This site on a DUF7793 domain-containing protein from Sinomicrobium asked an antibody Fv to handle greasy and charged chemistry side by side: aromatic rings on its strands, with acids, lysines and arginines scattered around them. Every structure and binding effect described here was a computational prediction, not a measurement.

Target sequence: MNTVTACIENSMAYFWISEGILYVKYKAGTFLGLDNARELTAERLRLQREKPYPVFVDMRKVKNIDRAARCYFAREGSILISAMAIYTPSPQTKAIADFYLLTNIPVVPTQLFENKHSAINYLKSFLQPGY

Starting heavy (HC) and light (LC) chains, each numbered sequentially: VH: DVQLQESGPSLVKPSQTLSLTCSVTGDSILDVMWSWIRKFPGNRLEYMGYVLGDEPMPYNPSLKSRISITRDTSKNQYYLDLNSVTTEDTATYYCANREDNYWGQGTLVTVSA VL: DIVLTQSPATLSVTPGNSVSLSCRASQSIGNRLHWYQQKSHESPRLLIKYTSRLESGIPSRFRGRGRGTRFRLSINSVETEDFGMYFCQQNRGLYYTFGGGTKLEIK

Initially, HC loops covered target Y14 and W16, while side chains from both chains surrounded target E9. Each candidate was built on the best design so far, the incumbent.

HC M57Y gave a worse predicted binder. M57, in CDR-H2, had no steady target contact, and the tyrosine variant could not be placed confidently, so the contacts offered no explanation.

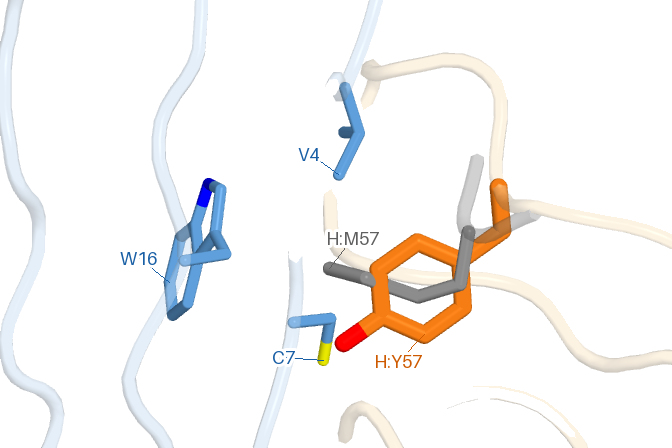
HC M57Y overlaid on the earlier pose near target V4, C7 and W16, with the old side chain gray, the new one orange and target residues blue. Here and below, any dashes link polar atoms that lie close in one sampled model; only those that persist from model to model count as bonds in the text.

LC Y50L made the Fv bind worse in the model. This CDR-L2 tyrosine had hydrogen-bonded to target E9 and the N10 backbone while resting against N10 and S11. No reliable pose emerged, but leucine's lack of a hydroxyl was a plausible cause.

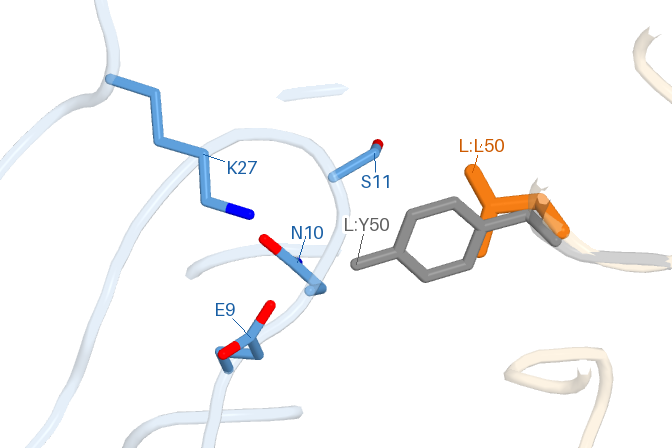
LC Y50L overlaid on the earlier pose beside target E9, N10, S11 and K27.

Versus the incumbent, HC L52V/E99M was predicted to bind worse. L52 in CDR-H2 had leaned on target W16, and E99 in CDR-H3 had packed against and hydrogen-bonded to target Y14. Shorter reach or the lost acid could have mattered, but the pose was uncertain and neither substitution was isolated.

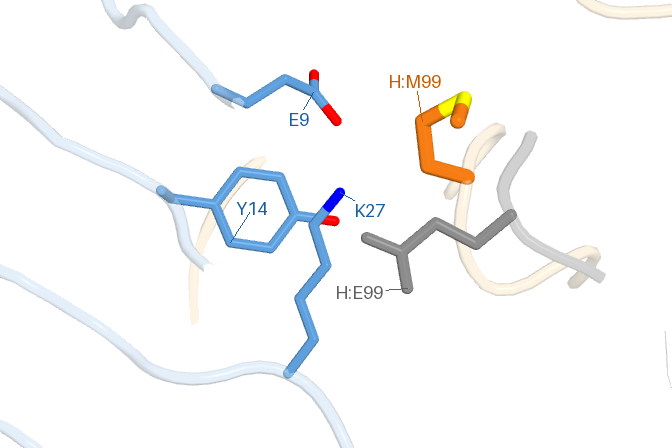
HC E99M with target E9, Y14 and K27.

Following HC P56V, the target was expected to be bound better, and this became the incumbent. Proline had only grazed target V4, and valine only grazed N2 and V4, but the pose shifted and HC M57 settled against target C7. Replacing proline frees the backbone and restores an amide NH, which may have helped CDR-H2 lie along the target's N-terminus.

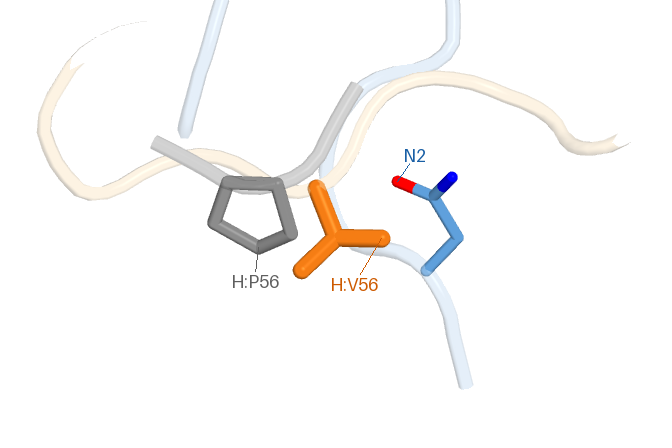
HC P56V beside target N2.

HC M57I yielded a weaker computed binder. Methionine by now lay against target V4, C7 and W16, whereas isoleucine held no steady contact. HC R98 gained packing on target Y14, but HC L52 lost it. Alongside the tyrosine result, this suggested that the spot suited a flexible, unbranched chain.

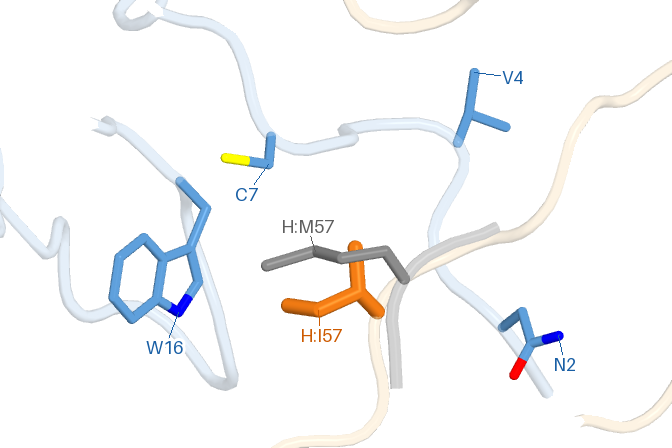
HC M57I among target N2, V4, C7 and W16.

LC Y96E weakened predicted binding. The CDR-L3 tyrosine had hydrogen-bonded to target E9. The variant's placement was unreliable, though swapping a donor for an acid beside another acid would likely be repulsive.

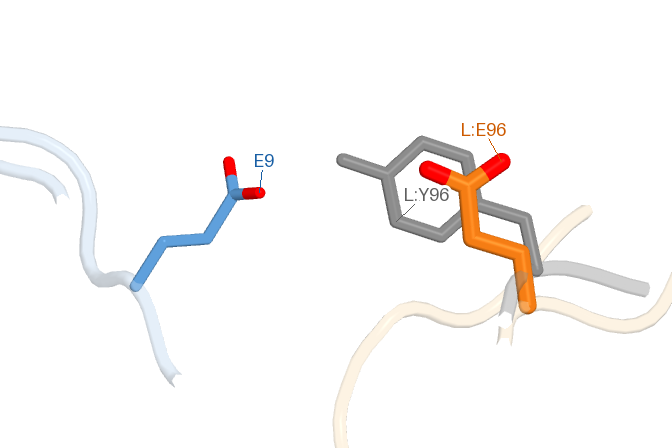
LC Y96E next to target E9.

Against the incumbent, LC R92Y bound better in the model and was carried forward. This CDR-L3 arginine had no steady contact, and in the starting design had sat near the like charge of target R46. Tyrosine packed against R46, and HC P58 picked up target T5. A neutral ring was probably a more comfortable neighbor for that cation.

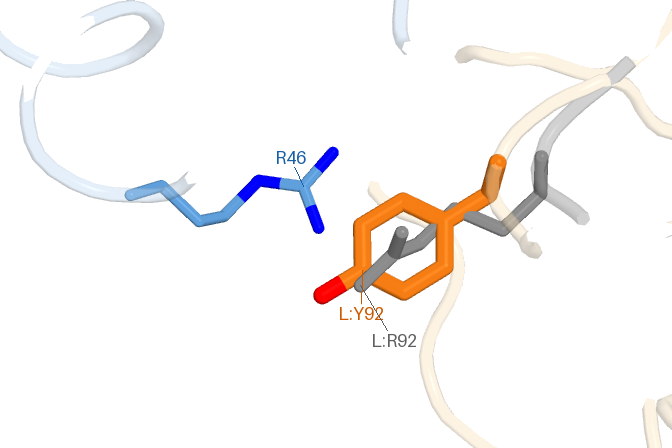
LC R92Y with target R46.

With HC V51F/LC L94V, predicted binding stayed about the same, so the incumbent remained. Phenylalanine gave up the CDR-H2 valine's contact with target M1, while the smaller CDR-L3 residue still touched target A6. HC E99 lost both a salt bridge to target K27 and an unfavorable approach to target E9, changes that may have offset each other.

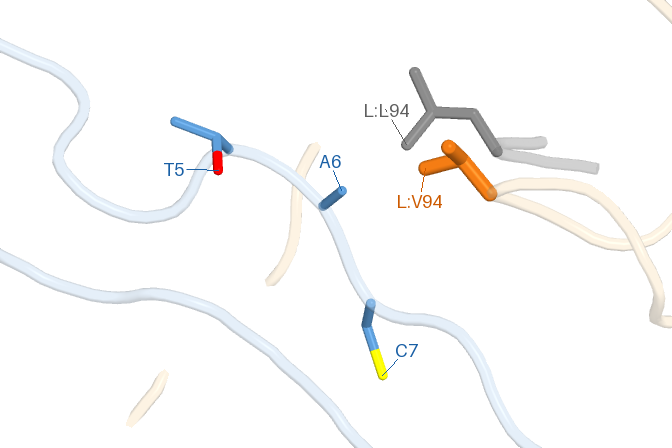
LC L94V beside target T5, A6 and C7.

LC R32F produced a far worse predicted binder. Despite lying near target R46, this CDR-L1 arginine had formed a salt bridge with target E43 and a hydrogen bond to the E9 backbone. Phenylalanine could supply neither, which probably explained the drop, although no trustworthy pose was obtained.

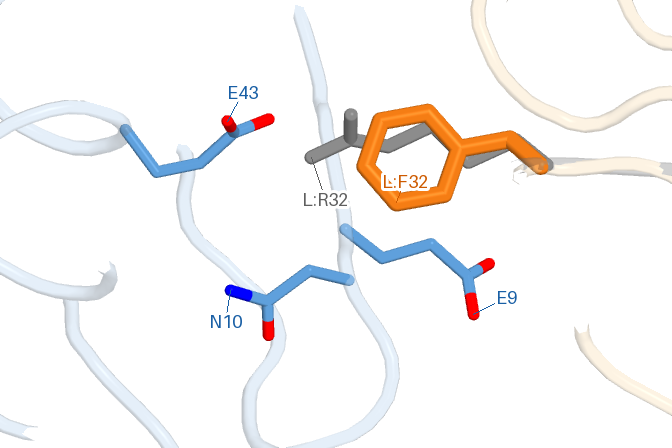
LC R32F overlaid on the earlier pose near target E9, N10 and E43.

HC L52F made the modelled binding worse. Leucine had touched target Y14, W16 and K25 together. Phenylalanine kept only the latter two, and HC P58 came away from target V4. The flat ring apparently fitted this junction less well.

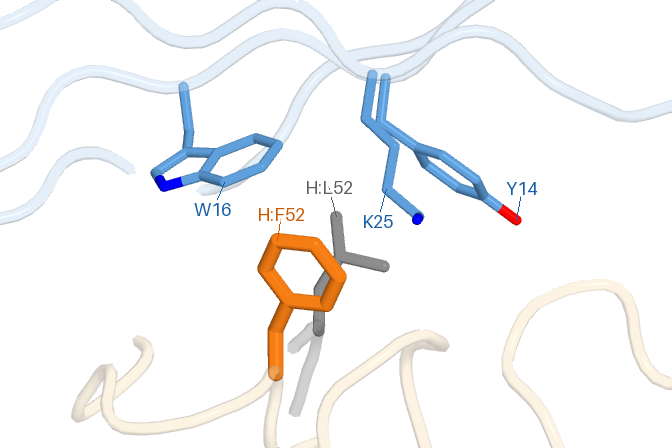
HC L52F against target Y14, W16 and K25.

Compared with the incumbent, HC L52M/V56F was computed to bind worse. Methionine retained target Y14 and W16 but lost K25. V56 had by then been packing on target M1 and making backbone hydrogen bonds with N2 and V4; phenylalanine merely brushed V4, and HC P58 lost that residue. Either substitution could have been responsible.

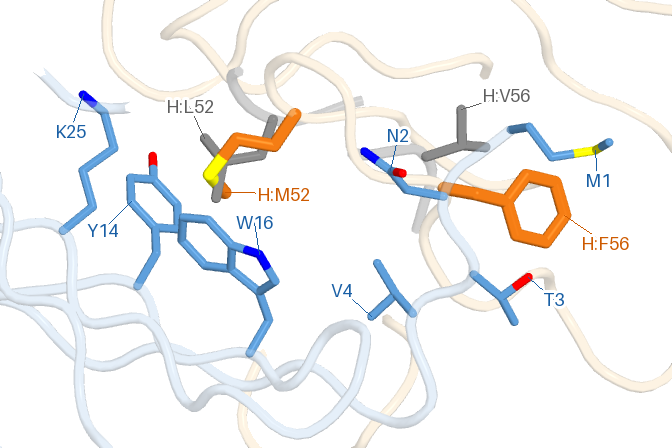
HC L52M/V56F with target M1 through V4, Y14, W16 and K25.

After HC G53E/E55D, the target was predicted to be held more tightly, making this the incumbent. G53 had scarcely reached target M1. Glutamate there packed on target W16 and K25 and formed salt bridges with K25, R60 and K116, which presumably outweighed the nearby target D58. D55 kept its predecessor's packing on target V4 and W16 and added hydrogen bonds to W16 and S18. HC V56 and P58 also gained target T3 and C7, respectively. The credit belonged to the pair, since neither was tried alone.

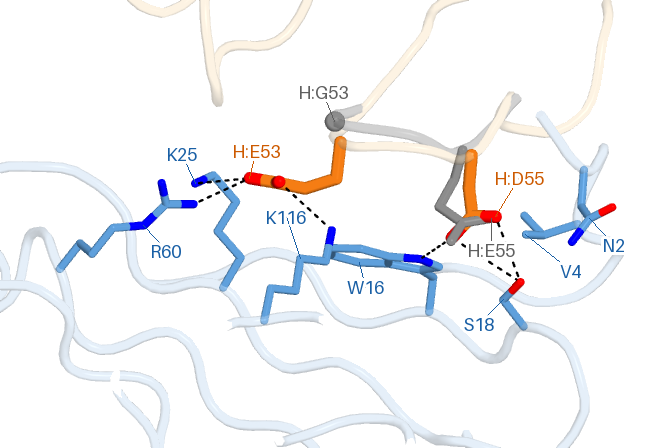
HC G53E/E55D with target V4, W16, S18, K25, R60 and K116.

HC M33L/LC L94P resulted in a poorer predicted binder. In CDR-H1, leucine packed on target Y14 as methionine had. Proline lost LC L94's faint contacts with target T5 and C7, and HC P58 slipped off C7. These small changes did not identify a culprit.

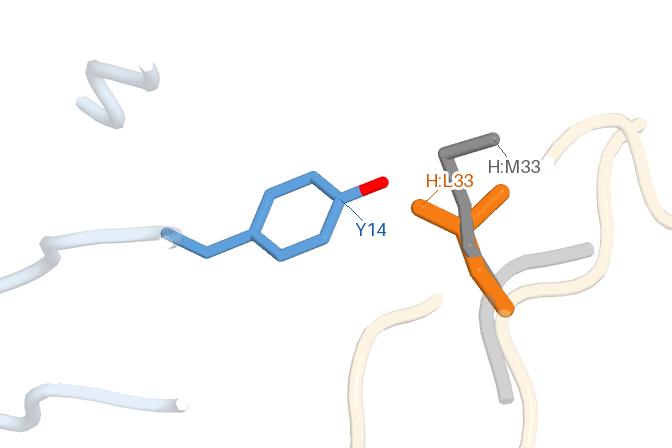
HC M33L against target Y14.

HC L52F, retried on the newer incumbent, again lowered predicted binding. The ring kept target W16 and K25 but once more missed Y14. HC E53 also lost its packing on W16 and K25, and HC V56 lost target T3, suggesting that the extra bulk disturbed the surrounding loop.

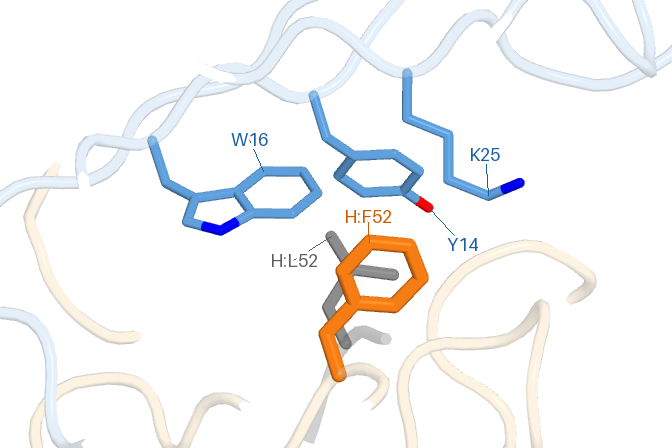
HC L52F beside target Y14, W16 and K25.

Versus this incumbent, HC M57I bound far worse in the model. Of methionine's contacts with target V4, C7 and W16, isoleucine kept only C7. HC L52, D55 and V56 lost packing on target K25, W16 and T3, respectively, and a new hydrogen bond from LC Y92 to target R46 did not compensate. Methionine seemed to help seat the whole loop.

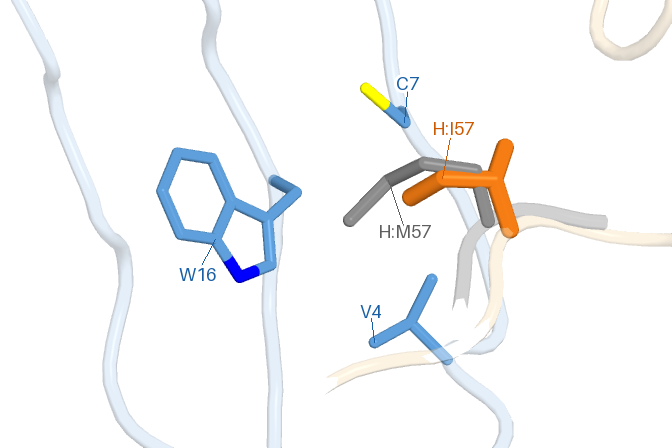
HC M57I with target V4, C7 and W16.

The best design overall carried HC G53E/E55D/P56V and LC R92Y. It was predicted to bind far better than the start, with a confidently modelled interface, although Y92's contact with target R46 did not persist in the final structure.

Final sequences: VH: DVQLQESGPSLVKPSQTLSLTCSVTGDSILDVMWSWIRKFPGNRLEYMGYVLEDDVMPYNPSLKSRISITRDTSKNQYYLDLNSVTTEDTATYYCANREDNYWGQGTLVTVSA VL: DIVLTQSPATLSVTPGNSVSLSCRASQSIGNRLHWYQQKSHESPRLLIKYTSRLESGIPSRFRGRGRGTRFRLSINSVETEDFGMYFCQQNYGLYYTFGGGTKLEIK

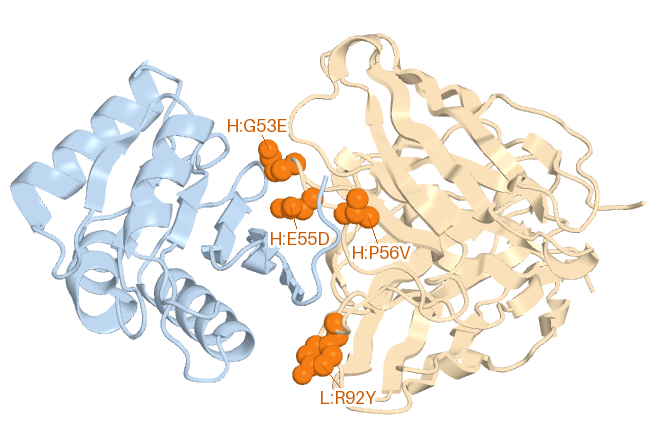
The final complex, with the target pale blue, the binder pale orange and side chains differing from the start as orange spheres.

The predictions favored a closely fitted CDR-H2: leucine at HC 52 across target Y14, W16 and K25, valine at HC 56 with its backbone paired to the target's N-terminus, and methionine at HC 57 over target V4, C7 and W16. They also favored an acidic pair, HC E53 facing target K25, R60 and K116, and HC D55 hydrogen-bonding to target W16 and S18. Around target E9 they preferred hydrogen-bond donors, namely tyrosines at LC 50 and 96 and an arginine at LC 32 that also reached target E43, while LC 92 did better as tyrosine than arginine. The things to avoid were rings at HC 52 or 57, beta-branching at HC 57, and replacing the donors around target E9 with hydrophobic or acidic side chains.